Nanobody mutations against Stage V sporulation protein S

A phenylalanine on a helix is the only aromatic residue in this binding site on Stage V sporulation protein S from Bacillus subtilis. The rest of the site combines small helical residues, several charged side chains, and neighboring strands and loops. Every structure here is modeled, and every verdict on binding is a prediction drawn from those models, with nothing measured.

Target sequence: MEILKVSAKSSPNSVAGALAGVLRERGAAEIQAIGAGALNQAVKAVAIARGFVAPSGVDLICIPAFTDIQIDGEERTAIKLIVEPR

Starting nanobody (VHH): QVQLVESGGGLVQPGGSLRLSCAASGFISRLSSLNWVRQPPGKGLEWVSGIFVSFGIATYADSVEGRFTIIRDNDKKMVYLQMTSLKTEDTAVYYCARYNFLRFGDEYDHEGQGTQVTVSS

Computed backbone of the complex, before any changes:
Amino acid sequence: MEILKVSAKSSPNSVAGALAGVLRERGAAEIQAIGAGALNQAVKAVAIARGFVAPSGVDLICIPAFTDIQIDGEERTAIKLIVEPR
Amino acid sequence: QVQLVESGGGLVQPGGSLRLSCAASGFISRLSSLNWVRQPPGKGLEWVSGIFVSFGIATYADSVEGRFTIIRDNDKKMVYLQMTSLKTEDTAVYYCARYNFLRFGDEYDHEGQGTQVTVSS
């Protein structure tokens, strides 16, 4: 499963394009976001990506979960969004 | 080793058209997008358009949707921005930039000097 790391300054449209591409290539994707701003962009991106994949008959689900990640040797808690076809 | 070089800027009148080019060389991760970002006079960088490297899905800022078209030519390793219906607020230095989805970060990587687009009477 490919992991897309997103920040508060990420464009939701740009993230949605990447998400749709990963879904077409791999069938599922994960988005990781740290903090509310990044999460907002990630959720918007999933919503936009539904429009990109709908013509192919794909309907997406999004499953949020907590995940721990390492940044510069420090453990941080992030939200992961698991995105896959229903 | 990766280089992104912009060209094609110029002076145009409102309502005019212009096509920007970006030559991309070297390694670009498949989990990246190639993007146009712009810096209006006295302001910060603003994302304009992007295309995901692995699958070629084009995306646009709301302010340019319907007027600008991003085009990728994989054989020539080029990315273009076709701009139409230009407005004075489109005046900016335009940069070709990478966004790498493999790492956390909040900046688009751009290495070129940019290309100036000036829309004025």
């Amino acid at each position: 499963m490919e992991i897309l790391k997103v920040s508060a300054k990420s464009s939701p449209n740009s993230v949605a394009g990447a998400l749709a591409g990963v879904l077409r290539e791999r069938g599922a994707a994960e988005i990781q976001a740290i903090g509310a701003g990044a999460l907002n962009q990630a959720v918007k991106a999933v919503a936009i990506a539904r429009g990109f994949v709908a013509p192919s008959g794909v309907d997406l689900i999004c499953i949020p979960a907590f995940t721990d990640i390492q940044i510069d040797g420090e453990e941080r808690t992030a939200i992961k969004l698991i995105v896959e076809p229903r | 080793q990766v280089q992104l070089v912009e060209s094609g800027g110029g002076l145009v009148q409102p309502g005019g058209s212009l096509r920007l080019s970006c030559a991309a060389s070297g390694f670009i991760s498949r989990l990246s997008s190639l993007n146009w970002v712009r810096q209006p006079p006295g302001k910060g960088l603003e994302w304009v358009s992007g295309i995901f490297v692995s699958f070629g899905i084009a995306t646009y800022a709301d302010s340019v949707e319907g007027r600008f078209t991003i085009i990728r030519d994989n054989d020539k390793k080029m990315v273009y921005l076709q701009m139409t219906s230009l407005k004075t607020e489109d005046t900016a230095v335009y940069y070709c930039a990478r966004y790498n989805f493999l790492r956390f970060g909040d900046e688009y990587d751009h290495e070129g000097q940019g290309t100036q687009v000036t829309v004025s009477s």

Residues are numbered sequentially along each chain, not by an antibody scheme. Each step mutates the incumbent, the best nanobody so far, and is compared with it.

1. What does Arg30→Lys do in the nanobody's first binding loop? Prediction: It is expected to hurt binding, and the starting design stays. Arg30 forms salt bridges with target Glu2 and Glu25, despite the like charge of target Arg26 nearby. With lysine, the complex cannot be modeled reliably, which suggests that positive charge alone does not replace arginine's reach and branched tip.

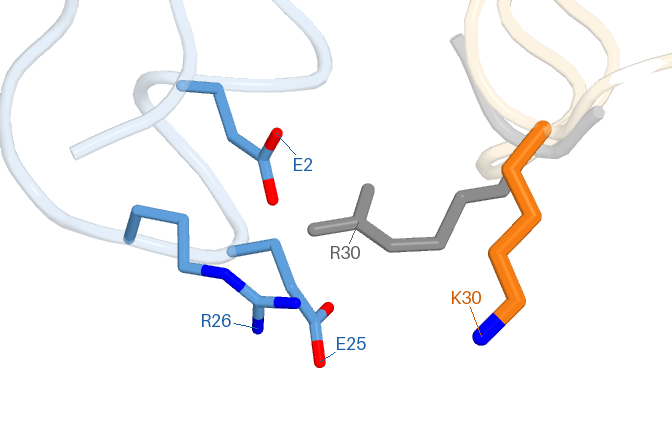
Arg30→Lys beside target Glu2, Glu25 and Arg26, with the old side chain in gray, the new one in orange and target residues in blue. The close-ups each come from a single predicted structure, whose polar contacts are dashed; some don't hold up in repeat predictions, and the text doesn't count them.

2. How does Gly105→Lys fare in the third binding loop? Prediction: The mutation is computed to be unfavorable, so glycine stays. The backbone of Gly105 hydrogen-bonds to target Ser7, while the lysine variant has no dependable placement on the target. Lysine could in principle make the same backbone bond, so this contact does not explain the result.

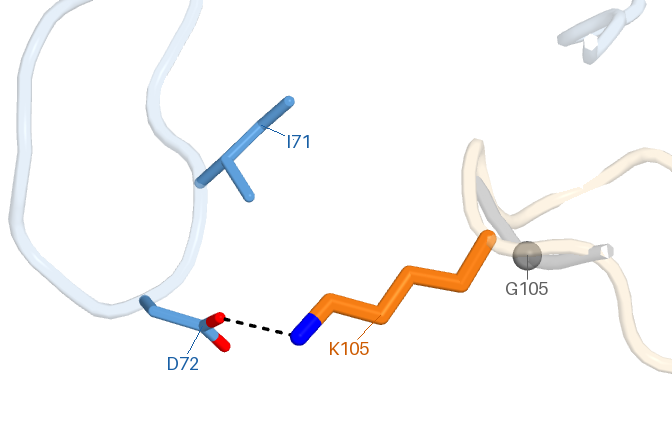
Gly105→Lys, shown with target Ile71 and Asp72.

3. What follows from Arg103→Ile in the same loop? Prediction: It is predicted to improve binding and joins the incumbent. Both side chains only graze target Lys5, but nanobody Tyr108 gains a hydrogen bond to the backbone of target Ser11. Removing a positive charge beside a lysine may ease repulsion and let the loop settle.

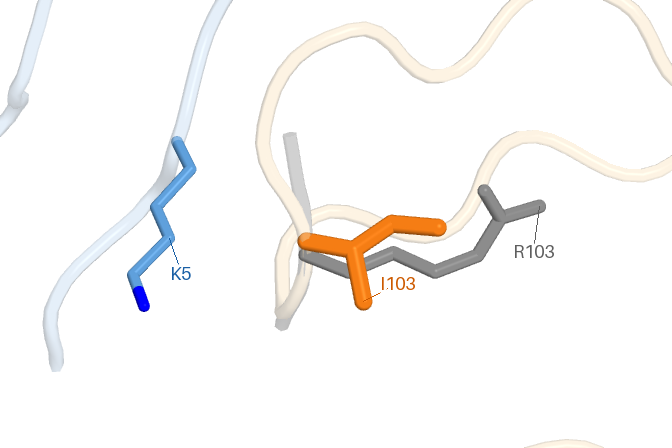
Arg103→Ile next to target Lys5.

4. What is the effect of Thr59→Asn, just past the second binding loop? Prediction: It is expected to hurt badly and is dropped. Thr59 rests against Asn13, Ser14 and Phe52 on the target's helices. No trustworthy complex emerges with asparagine, whose polar amide may be a poor substitute for threonine's compact, methyl-bearing branch.

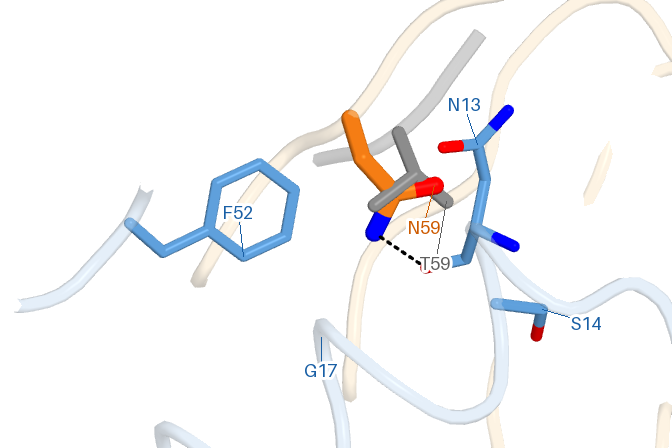
Thr59→Asn among target Asn13, Ser14, Gly17 and Phe52.

5. How does Thr59→Ser compare with the incumbent? Prediction: It is computed to be strongly unfavorable, and threonine remains. Serine keeps the hydroxyl that threonine brings to target Asn13, Ser14 and Phe52, yet the nanobody's position becomes uncertain. The missing methyl group probably matters, either by filling space or by steadying the local backbone.

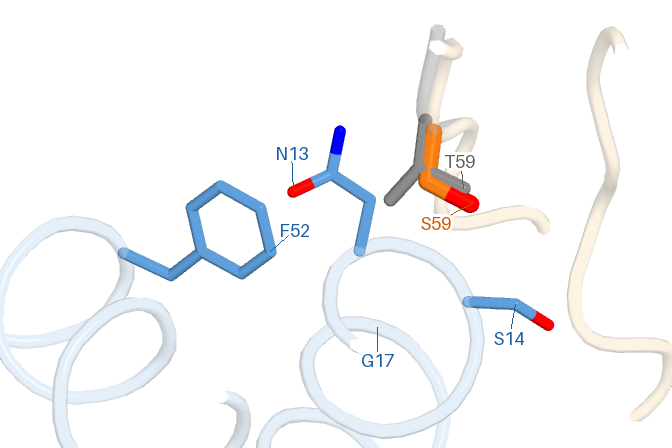
Thr59→Ser with target Asn13, Ser14, Gly17 and Phe52.

6. What happens with Arg30→Asn? Prediction: The mutation is predicted to impair binding severely, so Arg30 stays. Short, neutral asparagine cannot form arginine's salt bridges to target Glu2 and Glu25, and the variant yields no reliable structure. Since lysine costs less, both charge and length seem to count here.

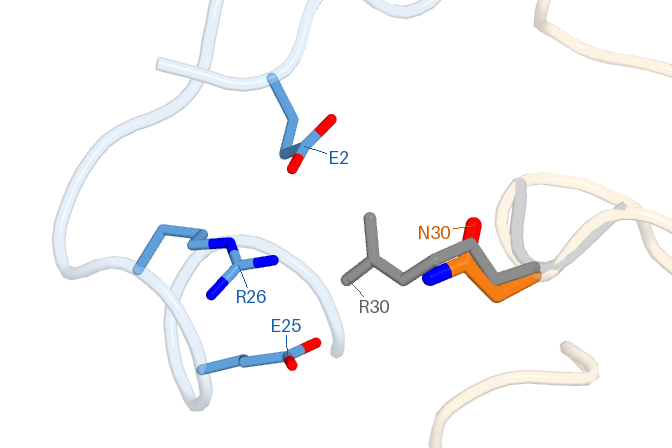
Arg30→Asn near target Glu2, Glu25 and Arg26.

7. What does Thr59→His do? Prediction: It is expected to hurt and is not kept. Histidine trades threonine's contacts with target Asn13, Ser14 and Phe52 for packing against Gly17 and Ala20, with a hydrogen bond to the Gly17 backbone. Nanobody Trp47 leaves target Ser11 and Ser14 for target Phe52, and nanobody Phe52 and Phe55 reach target Leu4 and Glu2, respectively. Nanobody Arg30 also loses its salt bridge to target Glu25. The larger ring appears to shift the interface, at a cost the new contacts do not repay.

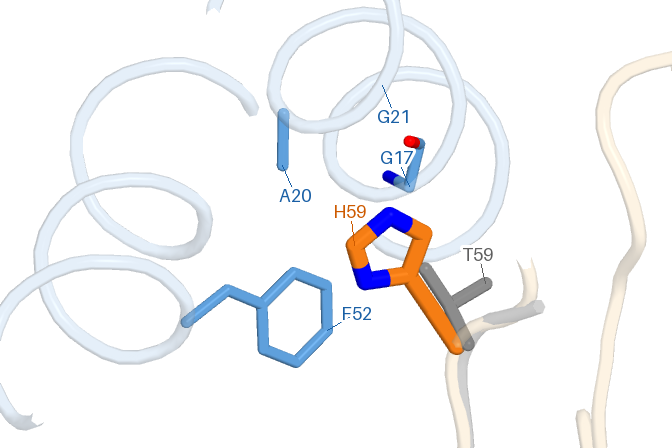
Thr59→His with target Gly17, Ala20, Gly21 and Phe52, the old nanobody laid onto the new pose.

8. How does Leu31→Tyr fare in the first loop? Prediction: It is computed to be highly unfavorable, and leucine stays. In the incumbent, Leu31 makes only glancing contact with target Glu2, Ile3, Leu4 and Val22. The tyrosine variant cannot be placed with confidence, perhaps because a space that accepts leucine is too tight for a long, rigid ring.

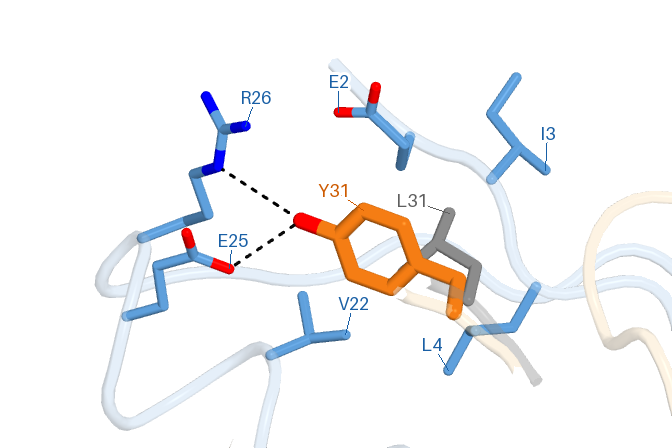
Leu31→Tyr amid target Glu2, Ile3, Leu4, Val22, Glu25 and Arg26.

9. What comes of Thr59→Lys? Prediction: This is predicted to impair binding greatly, leaving the incumbent unchanged. Threonine lies against target Asn13, Ser14 and Phe52, whereas lysine gives no credible arrangement. A long, charged chain is probably hard to accommodate on this uncharged patch.

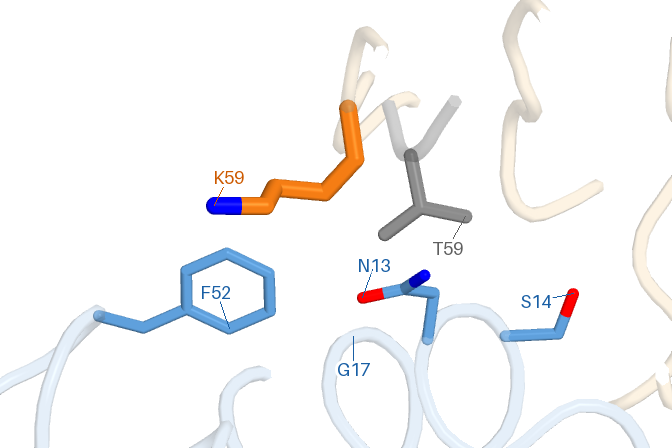
Thr59→Lys beside target Asn13, Ser14, Gly17 and Phe52.

10. What does Phe104→Leu change in the third loop? Prediction: It is expected to hurt a great deal and is set aside. Phe104 spreads across the target's strands, touching Lys5, Gln32, Ile34, Ile69 and Ile71. The model with leucine is too uncertain to interpret. Leucine is also hydrophobic, so this isoleucine-rich surface likely calls for the ring's size and flat shape.

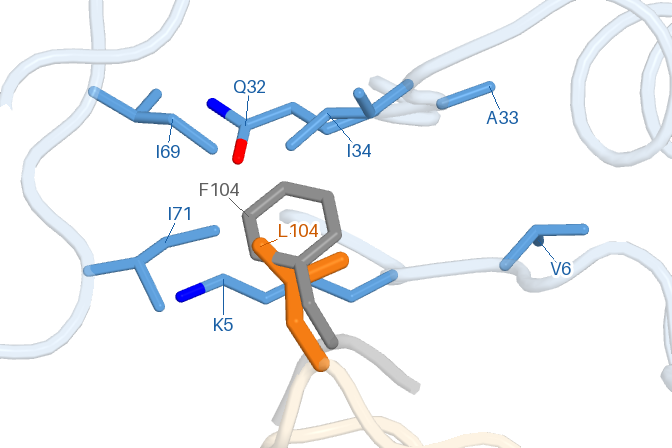
Phe104→Leu with target Lys5, Val6, Gln32, Ala33, Ile34, Ile69 and Ile71.

11. What is the effect of Leu102→Glu? Prediction: The mutation is computed to be favorable and is carried forward alongside Ile103. Leucine only brushes target Lys5, while Glu102 hydrogen-bonds to that residue through its own backbone. A negative charge may suit the lysine's surroundings, although no salt bridge appears.

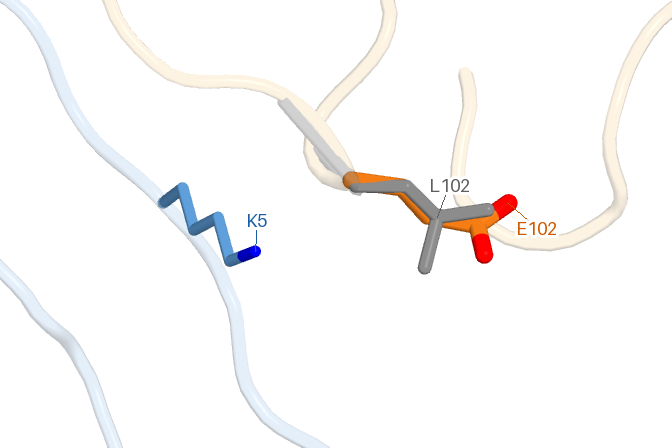
Leu102→Glu next to target Lys5.

12. How does Gly105→Leu fare? Prediction: Binding is expected to stay about the same, so the incumbent keeps glycine. Gly105 by now only skims target Ser7, and Leu105 makes a backbone hydrogen bond to it. Nanobody Asp62 also gains a hydrogen bond to target Asn13. However, nanobody Tyr99 and Asp106 lose theirs to target Ser7, as does nanobody Tyr108 to the backbone of target Ser11. Gains and losses seem to cancel.

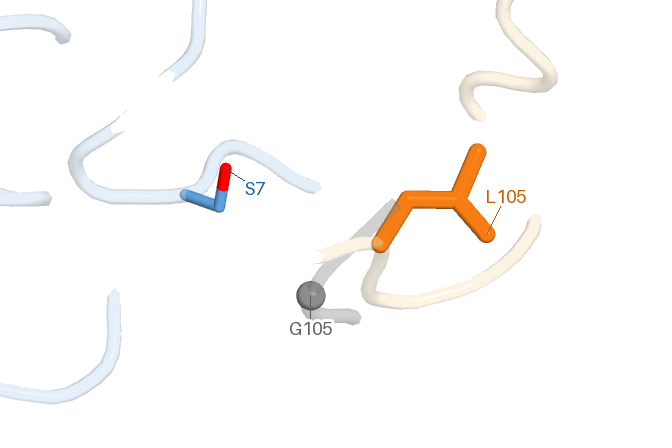
Gly105→Leu beside target Ser7.

13. What happens with Phe101→Glu? Prediction: It is predicted to impair binding sharply and is rejected. Phe101 nestles against target Leu4, Val15 and Ala18, between strand and helix, while its backbone hydrogen-bonds to that of target Lys5. Glutamate leaves the complex poorly defined, plausibly because it puts a charge into a nonpolar hollow.

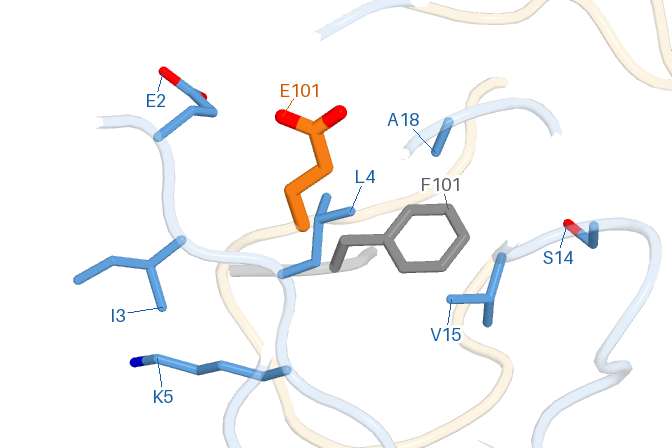
Phe101→Glu among target Glu2, Ile3, Leu4, Lys5, Ser14, Val15 and Ala18.

14. What does Phe55→Ser do in the second loop? Prediction: It is expected to help, and this variant becomes the incumbent. Phenylalanine leans on target Gly21 and Glu25, whereas Ser55 uses its backbone to hydrogen-bond to target Arg24. Nanobody Ile57 gains packing against target Arg24, and nanobody Tyr99 against target Ser10. A small residue may let the loop fit more closely against this charged stretch of helix.

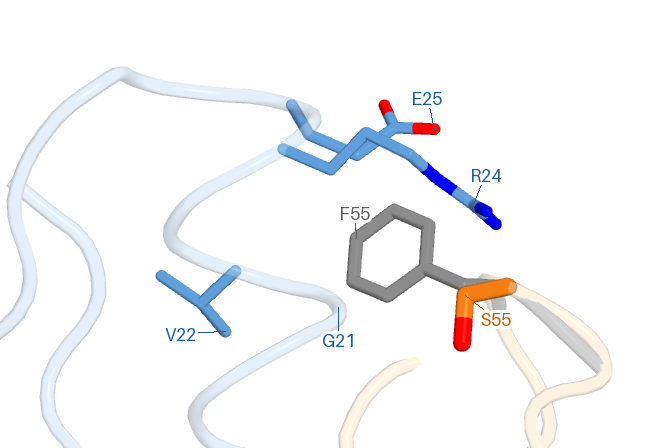
Phe55→Ser with target Gly21, Val22, Arg24 and Glu25.

15. What follows from Ser55→Asn? Prediction: The mutation is computed to be very unfavorable, so serine stays. Asparagine keeps the backbone bond to target Arg24, and both packs against target Gly21 and hydrogen-bonds to its backbone. Nanobody Phe104 adds contact with target Ala33, and nanobody Glu107 gains a salt bridge with target Lys9. Packing is lost between nanobody Ile57 and target Arg24, and between nanobody Tyr108 and target Ser10. These changes do not account for so large a penalty.

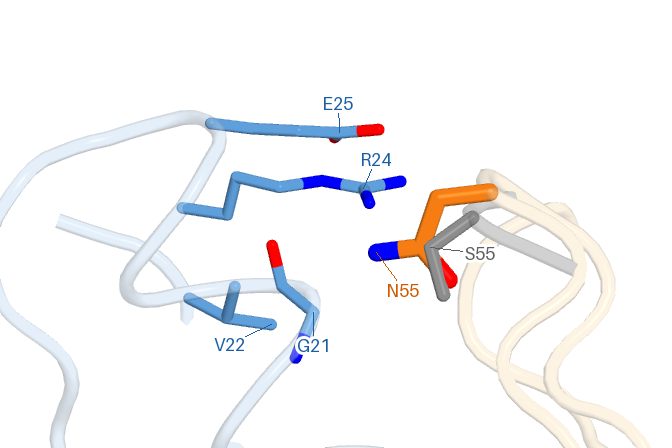
Ser55→Asn near target Gly21, Val22, Arg24 and Glu25.

16. How does Phe101→Arg fare? Prediction: It is expected to hurt severely, and phenylalanine is retained. Arginine replaces the ring that meets target Leu4, Val15 and Ala18, and no convincing bound structure results. With both positive and negative charges disfavored, the hollow most likely needs a nonpolar occupant.

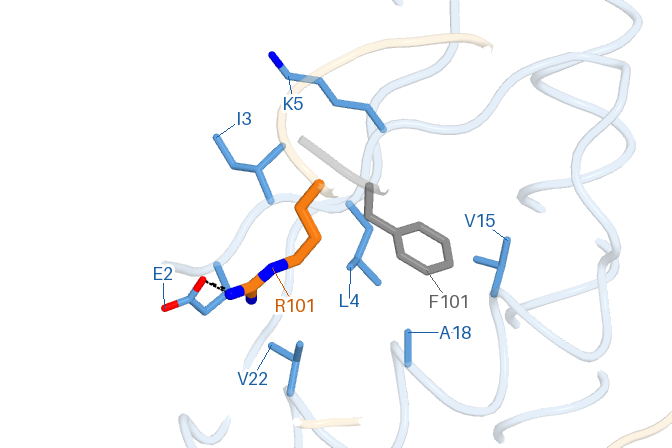
Phe101→Arg among target Glu2, Ile3, Leu4, Lys5, Val15, Ala18 and Val22.

The best design overall is the incumbent from step 14, carrying Phe55→Ser + Leu102→Glu + Arg103→Ile. It is predicted to bind far better than the start, and its interface is modeled with confidence.

Final nanobody: QVQLVESGGGLVQPGGSLRLSCAASGFISRLSSLNWVRQPPGKGLEWVSGIFVSSGIATYADSVEGRFTIIRDNDKKMVYLQMTSLKTEDTAVYYCARYNFEIFGDEYDHEGQGTQVTVSS

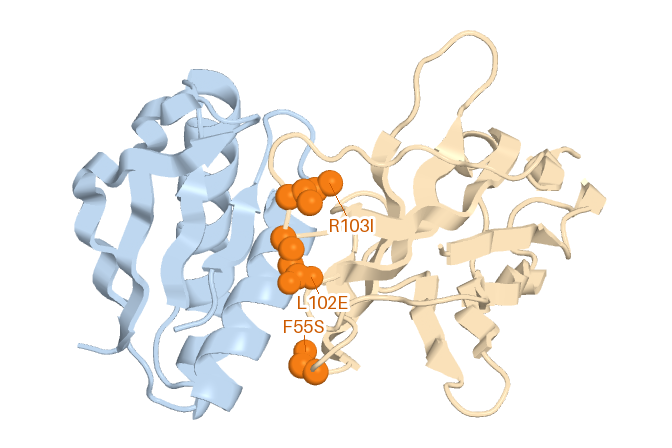
The whole final complex, with the target in pale blue, the nanobody in pale orange and the side chains that differ from the start as orange spheres.

What does this target want from a binder? The predictions favor aromatic rings on two nonpolar patches: nanobody Phe101 against target Leu4, Val15 and Ala18, and nanobody Phe104 against target Ile34, Ile69 and Ile71. They also favor arginine at nanobody position 30, paired with target Glu2, and threonine at 59, against target Asn13 and Phe52. Even close chemical relatives are disfavored at 30, 59 and 104.

Around that core, the models prefer a small serine at nanobody position 55, near target Arg24, and glutamate at 102 with uncharged isoleucine at 103, near target Lys5. Nanobody Trp47, Phe52 and Ile57 add packing along the target's helix, and nanobody Tyr99 and Tyr108 hydrogen-bond to its serine-rich loop, though no step tests these positions.

On the nanobody, the predictions argue against charge at 101, tyrosine at 31, asparagine at 55 and lysine at 105, where leucine is tolerated. They also caution against judging a mutation by its new hydrogen bonds, since His59 and Asn55 each add one and are still computed to be unfavorable.